# Minibinder design review: a Bacteroidota DUF5615 domain-containing protein

Target sequence, which may be one domain of the protein: MKALCDVHIAFKVVYFLQKNGIETKHVNELPNGCFTADPEICDFADQGDYVMITKDADFLDSFLLQKSPRKLLKINLGNITTSRLIAILEENIDYLKSFFETNEGCIEIYSDRIFAYKPN

Starting minibinder, 63 residues: QALYDKNGPLSEEEKRKYLVRLLSKRYKEGIITEAQLYRLFDFFGVAPELHEELLRRIKEAAQ

Predicted structure:
Amino acid sequence: MKALCDVHIAFKVVYFLQKNGIETKHVNELPNGCFTADPEICDFADQGDYVMITKDADFLDSFLLQKSPRKLLKINLGNITTSRLIAILEENIDYLKSFFETNEGCIEIYSDRIFAYKPN
Amino acid sequence: QALYDKNGPLSEEEKRKYLVRLLSKRYKEGIITEAQLYRLFDFFGVAPELHEELLRRIKEAAQ
């Protein structure tokens, strides 16, 4: 599993994912940094087989309508601390790795549930 | 199965409830058209005989 974190994901999350053996980039590391347009982010993620990690509904809309990015992790936790987000990711990290190593698709994280959907 | 939670496949009613919640606002806002909804029903594995009922529920939830 490889991951691309959008601009709203803290670098502490990037370091956590790397510590768990997940090759992880932040959008700020791309040539245009935080000014990278959403289609360009999606193309980069798909070309490099990155899971796009985001809080932004626009990436979910793009997944639903254009099937890009092919691998999406959508965070639906509201205004939580970075430490709490890391704790939730740590609790579920084996599930996330297993899902995205074998599938294209989307995982949505809510406080009480995790939904996953993939093409047939 | 196209839709799961962490513990396994959703029941058909849970799947339809999730899809109404996921799609009704997007339909209301014009982000997703009726034609695109039918394609998404196929993507999510909704049985064809249930498509019209699910569309009605989405439209009702959208107003």

The site on this DUF5615 protein combined a strand, running from I114 to Y117, with a helical patch bearing L60, D61, F63, L64 and L65. The starting binder laid its N-terminal loop along the strand, making backbone hydrogen bonds with target A116 and K118. Its first helix reached from the strand's aromatic side chains to the helical patch, and its second helix covered target F63, L64 and L65.

All structures and outcomes here come from computed predictions of the interface, not from measurements of affinity. Each mutant was made from, and compared with, the best design up to that point, called the template.

## The N-terminal loop and its surroundings

D5P/L40N replaced binder D5, which formed a salt bridge with target R113, and binder L40, which rested against target L64 from the second helix. Predicted affinity was far lower. P5 only grazed target D112, while N40 hydrogen-bonded to target K67 and the backbone of target L64. The binder shifted, and its loop lost contacts with target N92, A116 and Y117. Proline may have distorted the loop, or asparagine may have been a poor replacement for hydrophobic packing.

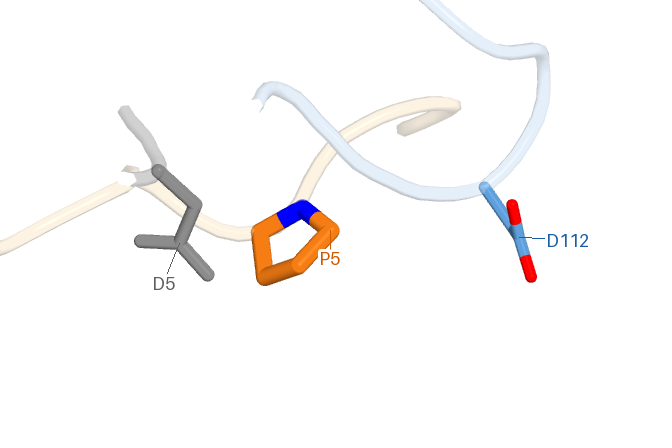
Binder D5P near target D112, with the old binder laid onto the new pose, the old side chain in gray, the new one in orange and the target in blue. Only one of the repeated predictions is pictured each time, with dashes for its possible hydrogen bonds; the text follows the consensus of the predictions, so the two can differ.

In K6E/E14V, the binder residues replaced were a loop lysine hydrogen-bonded to target N92 and a first-helix glutamate paired with target R113. The combination was computed to be unfavorable. E6 had only marginal contact with target I114, as did V14 with target R113, and binder D5 no longer lay against that arginine. Polar contacts had apparently been given up with little packing in return.

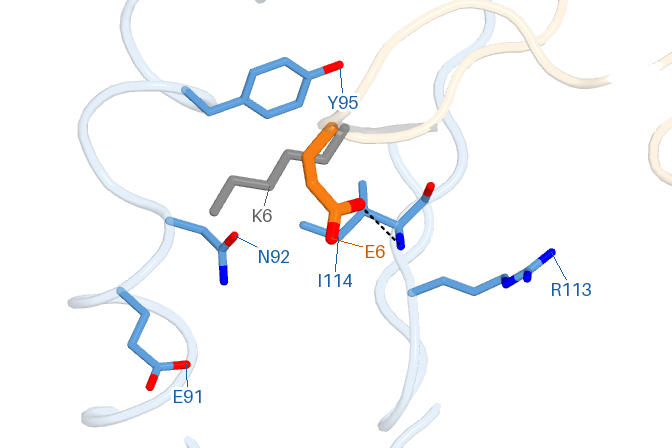
Binder K6E, shown with target E91, N92, Y95, R113 and I114.

L3V/D5T/K6P altered the binder loop where L3 touched target Y117, D5 paired with target R113 and K6 bonded to target N92. This mutant had higher predicted affinity and became the template. V3 now met target F115, P6 settled against target Y95 and I114, and T5 lightly brushed that same pair. Neither position 5 nor binder E14 retained a salt bridge to target R113, so those bridges were dispensable in this setting. Proline may have supplied nonpolar packing and a stiffer loop, although its contribution was not isolated.

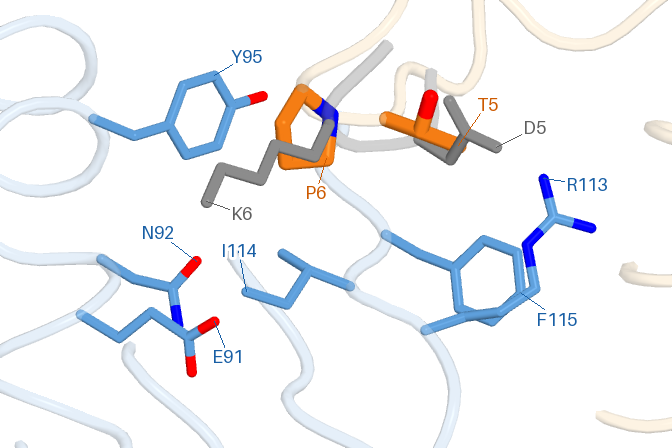
Binder K6P and D5T among target residues including N92, Y95, R113, I114 and F115.

## The strand and the first helix

V3L/Y18F restored leucine where binder V3 touched target F115 and removed the hydroxyl of binder Y18. That first-helix tyrosine lay on target F115 and Y117 and hydrogen-bonded to target E108. Predicted affinity came out lower. L3 and F18 each contacted both target rings, and binder A2 gained a backbone hydrogen bond with target K118, but the bond to target E108 disappeared, along with binder L22's contact with target L64. These mixed changes did not clearly explain the result.

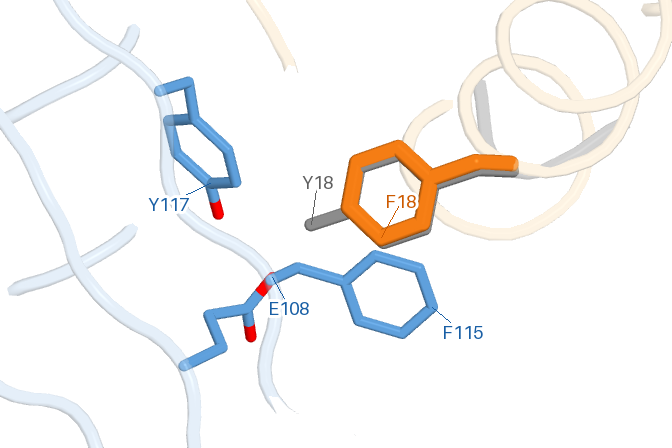
Binder Y18F beside target E108, F115 and Y117.

L22I/I32V made conservative substitutions at binder L22, in the first helix against target L64, and binder I32, in the following loop against target L65. The calculation rated the pair unfavorable. V32 kept its partner, whereas I22 left target L64 and only skimmed target E108 and Y110. Binder F43 also lost target F63. Isoleucine branches closer to the backbone than leucine and may have fitted less well, though the smaller valine could have contributed.

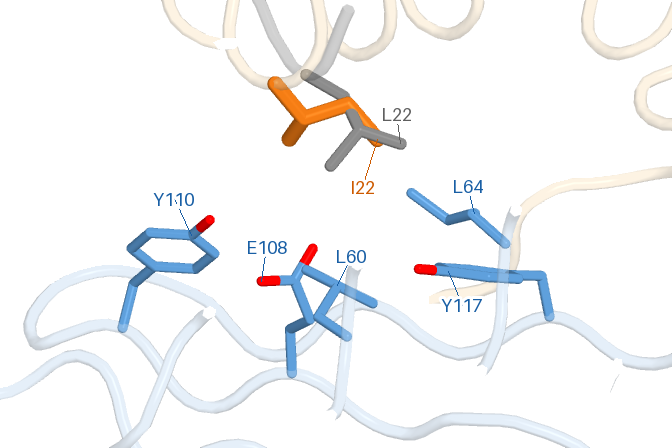
Binder L22I with target L60, L64, E108, Y110 and Y117.

Y4S/Y18L exchanged two binder tyrosines. Y4 made a backbone hydrogen bond with target A116 and leaned on target A116 and K118, while Y18 still engaged target E108, F115 and Y117. The substitutions were computed to be favorable, and both were carried forward. S4 preserved the backbone bond, and L18 covered both target rings. Backbone hydrogen bonds formed between binder A2 and target K118 and between binder F43 and target N120, although binder V3 lost target F115 and binder L22 lost target L64. Smaller side chains may have let the backbones settle together. Evidently the hydrogen bond from position 18 to target E108 was not essential.

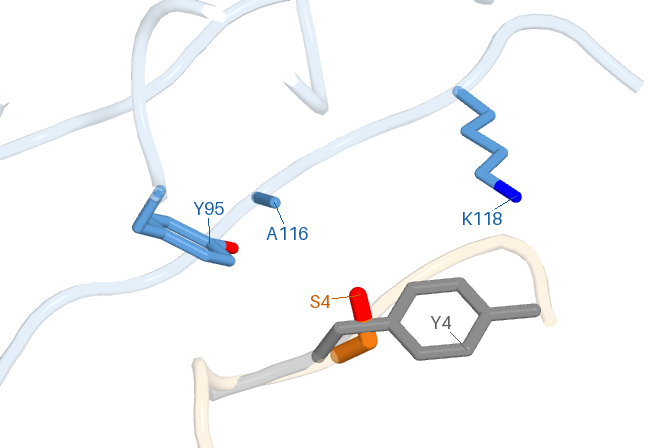
Binder Y4S alongside target Y95, A116 and K118.

## The helical patch and the adjoining strand

Q1S/L23K involved binder residues with only faint contacts: Q1 with target K118, and first-helix L23 with target L64. Predicted affinity was much lower, and the binder could not be placed reliably on the target. The old contacts did not explain so large an effect. One possibility is that L23 supported the binder's own hydrophobic core, where lysine would be costly.

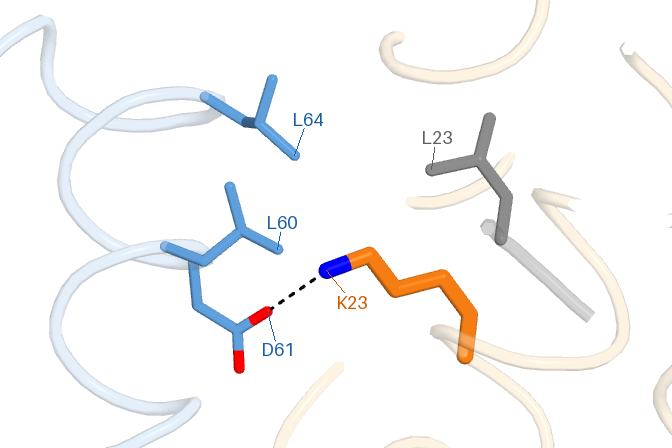
Binder L23K near target L60, D61 and L64.

V3R/R21A replaced binder V3, by now against target Y117, and first-helix R21, at the fringe of target F115. This mutant was computed to be strongly unfavorable. R3 scarcely reached target I114, and A21 had no consistent partner. Contacts appeared elsewhere with target Y95 and L64, but the loop lost its backbone bonds to target A116 and K118, and binder P6 lost target I114. A long, charged residue at position 3 may have disrupted the pairing, although removal of R21 could also have mattered.

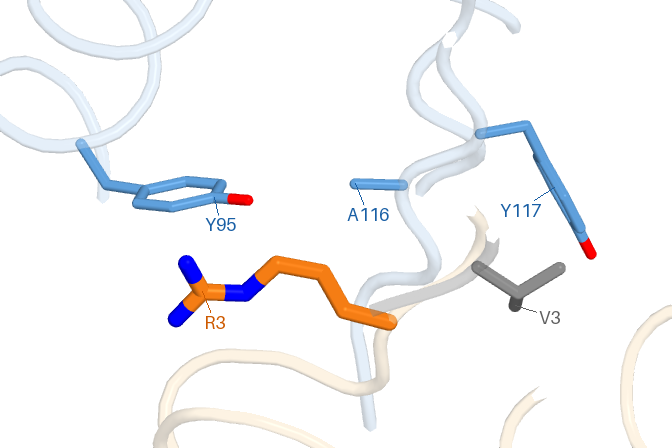
Binder V3R with target Y95, A116 and Y117.

Q1E/L40D introduced acidic residues at binder Q1, which grazed target K118, and binder L40, which sat against target L64. The result was far lower predicted affinity, with no dependable binding arrangement. As with the mutant containing L40N, a polar group facing a target leucine was a plausible cause, but neither mutant changed position 40 alone.

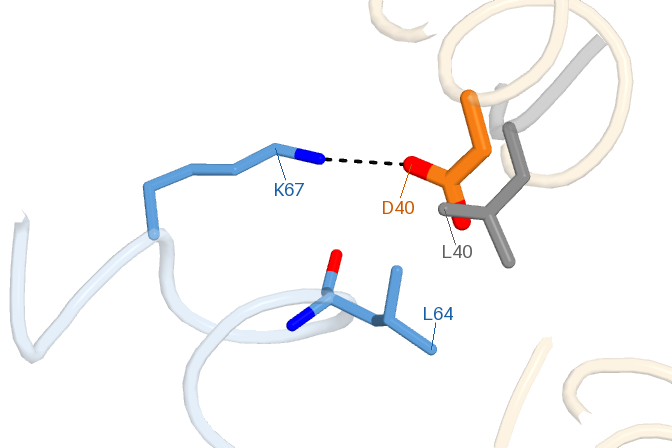
Binder L40D beside target L64 and K67.

T5Q/R26F/F43L spanned the interface. Binder T5 touched target F115, and binder R26 lay on target L60 while forming a salt bridge with target D61. Binder F43 nestled among target F63, K67 and P119, its backbone bonded to target N120. Together the substitutions were computed to be highly unfavorable, and the modelled placement was uncertain. Loss of the charge pair or of the broad aromatic surface at position 43 could each have been responsible, as could the loop change.

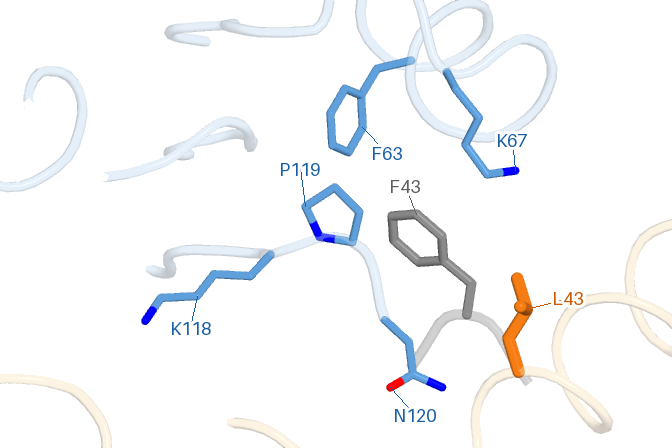
Binder F43L, laid onto the template's pose, with target F63, K67, K118, P119 and N120.

P6L/L23Y/L40H changed the binder proline against target Y95 and I114, along with binder L23 and L40, which met target L64 lightly and closely, respectively. Predicted affinity fell far below the template's, and no convincing complex emerged. Leucine may have loosened the loop, while the larger, more polar rings may have fitted poorly around target L64.

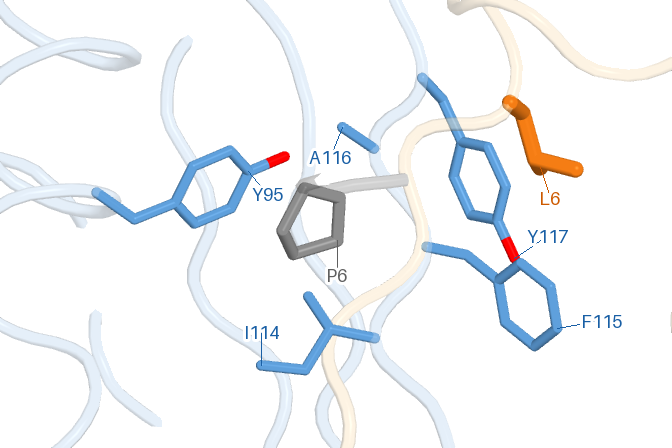
Binder P6L, laid onto the template's pose, with target Y95 and I114 through Y117.

## The strand's backbone and aromatic face

S4F/T5F/K59R placed phenylalanines at binder S4, backbone-bonded to target A116, and binder T5, against target F115. Binder K59, in the third helix, had no persistent target contact. The mutant was computed to be markedly unfavorable. F4 reached target Y95, F5 covered target I114 and F115, and R59 remained unengaged. Binder R21 and L22 gained contacts too, including a salt bridge from R21 to target E108. However, backbone hydrogen bonds from binder A2 to target K118 and from binder D42 to target N120 were lost, as was binder L10's contact with target F115. The added bulk may have gained local packing at the expense of overall fit.

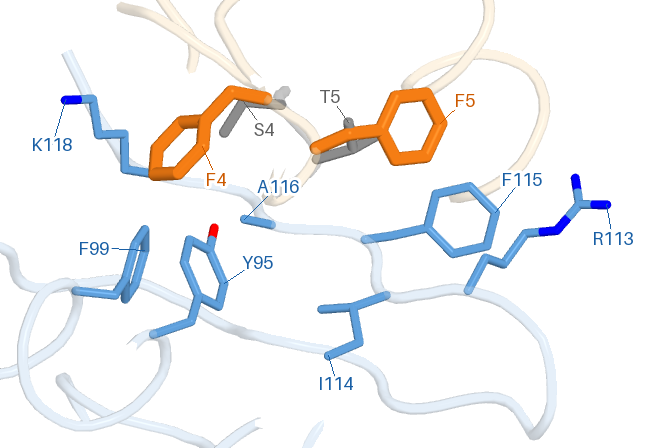
Binder T5F and S4F among target residues including Y95, F99, I114, F115 and A116.

Q1N/H51R shortened the binder's first side chain, which brushed target K118, and replaced a third-helix histidine that had no stable target partner. Predicted affinity was higher, making this mutant the template. N1 remained marginal and R51 stayed off the interface. Elsewhere, binder A2 gained contact with target N120 and binder F43 with target K118, while binder D42 lost its hydrogen bond to target N120. The substituted residues' own contacts did not explain the gain, which may have been indirect.

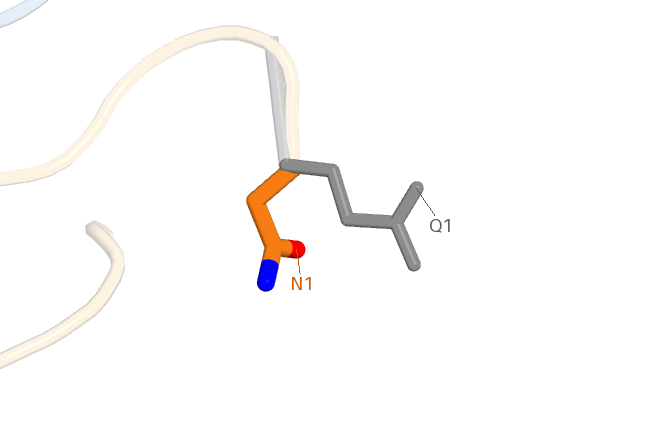
Binder Q1N, with no target residue near enough to be drawn.

L22R/D42S changed binder L22, now resting on target Y117, and second-helix D42, in slight contact with target N120. Computation found the pair very unfavorable and gave no trustworthy placement. Arginine probably suited the nonpolar surroundings of position 22 poorly, though an effect of D42S could not be excluded.

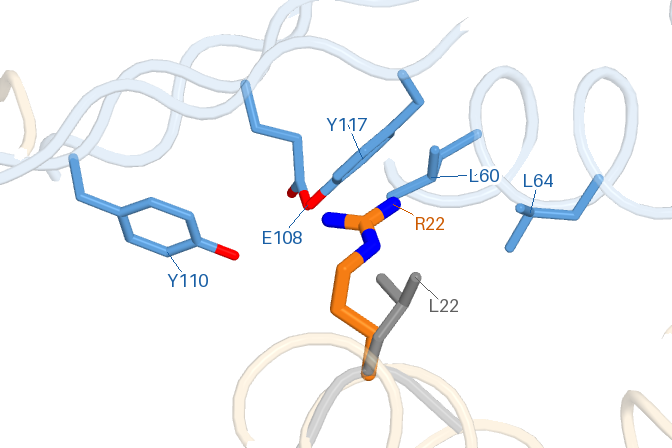
Binder L22R, laid onto the template's pose, with target L60, L64, E108, Y110 and Y117.

P6N/Q36M replaced binder P6, against target Y95 and I114, and second-helix Q36, against target L65. Predicted affinity was lower by a wide margin. Both new residues kept those partners, and N6 even added a backbone hydrogen bond with target I114. Meanwhile, binder A2 lost target N120 and binder L10 lost target F115. Proline's restraint on the loop may have been worth more than the added bond, but the methionine's effect was not separated.

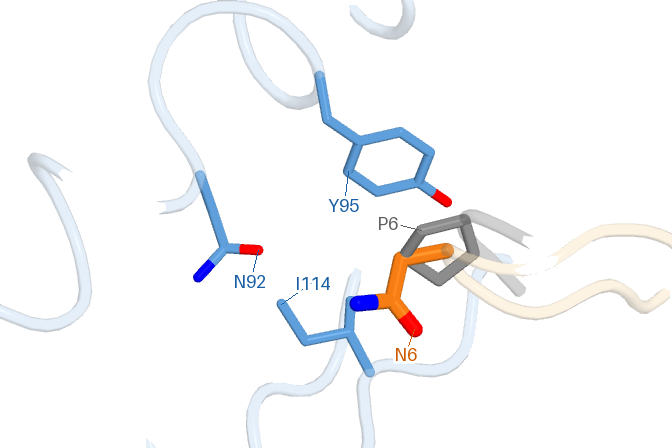
Binder P6N next to target N92, Y95 and I114.

S4D/L22E put carboxylates at binder S4, whose backbone paired with target A116, and binder L22, which contacted target Y117. The substitutions were computed to be strongly unfavorable, leaving the binder without a well-defined position. The cost of shielding either charge from water was a possible cause. Mutants carrying either sign of charge at position 22 had now fared poorly.

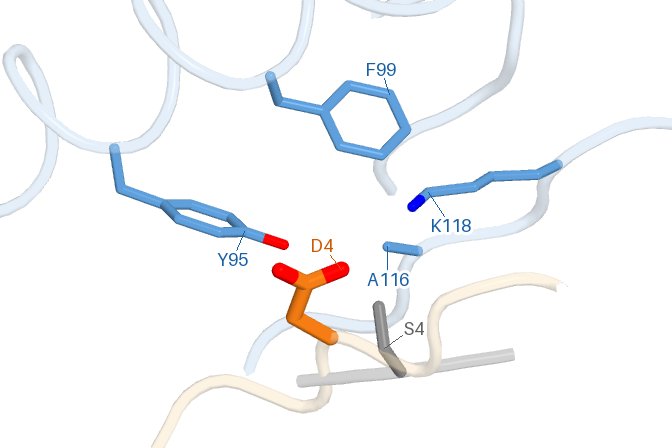
Binder S4D with target Y95, F99, A116 and K118.

## The whole interface

The best design carried Q1N/L3V/Y4S/D5T/K6P/Y18L/H51R. Its predicted affinity was far higher than the starting design's, and its interface was modelled with confidence.

Final sequence: NAVSTPNGPLSEEEKRKLLVRLLSKRYKEGIITEAQLYRLFDFFGVAPELREELLRRIKEAAQ

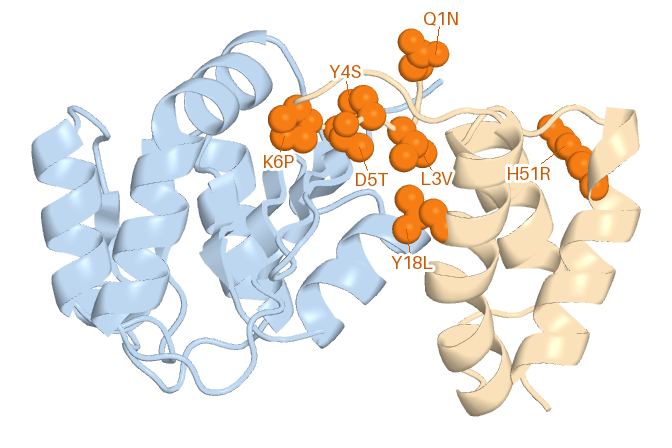
The final complex, with the target in pale blue, the binder in pale orange and side chains that differ from the start as orange spheres.

Along the target strand, the predictions favored a loop of compact residues, with binder A2 and S4 pairing through their backbones with target K118 and A116. Binder V3 and T5 supplied modest packing on target Y117 and F115, respectively, and a proline at position 6 met target Y95 and I114. Leucines at binder positions 10, 18 and 22 covered the strand's aromatic face.

At the helical patch, the favored design kept hydrophobic binder L40 and F44 against target L64, and binder I32 and Q36 against target L65. Aromatic binder F43 sat among target F63, K67, K118 and P119, while binder R26 supplied a positive charge opposite target D61. Salt bridges to target R113 were not required.

Because every mutant combined substitutions, preferences at single positions remain inferences. With that limit, the predictions favored avoiding charge at binder positions 3, 4, 22 and 23, polar residues at 40, paired bulky rings at 4 and 5, and replacement of the proline at 6. They rewarded a compact, backbone-paired loop beside an intact hydrophobic surface more than they rewarded simply adding contacts.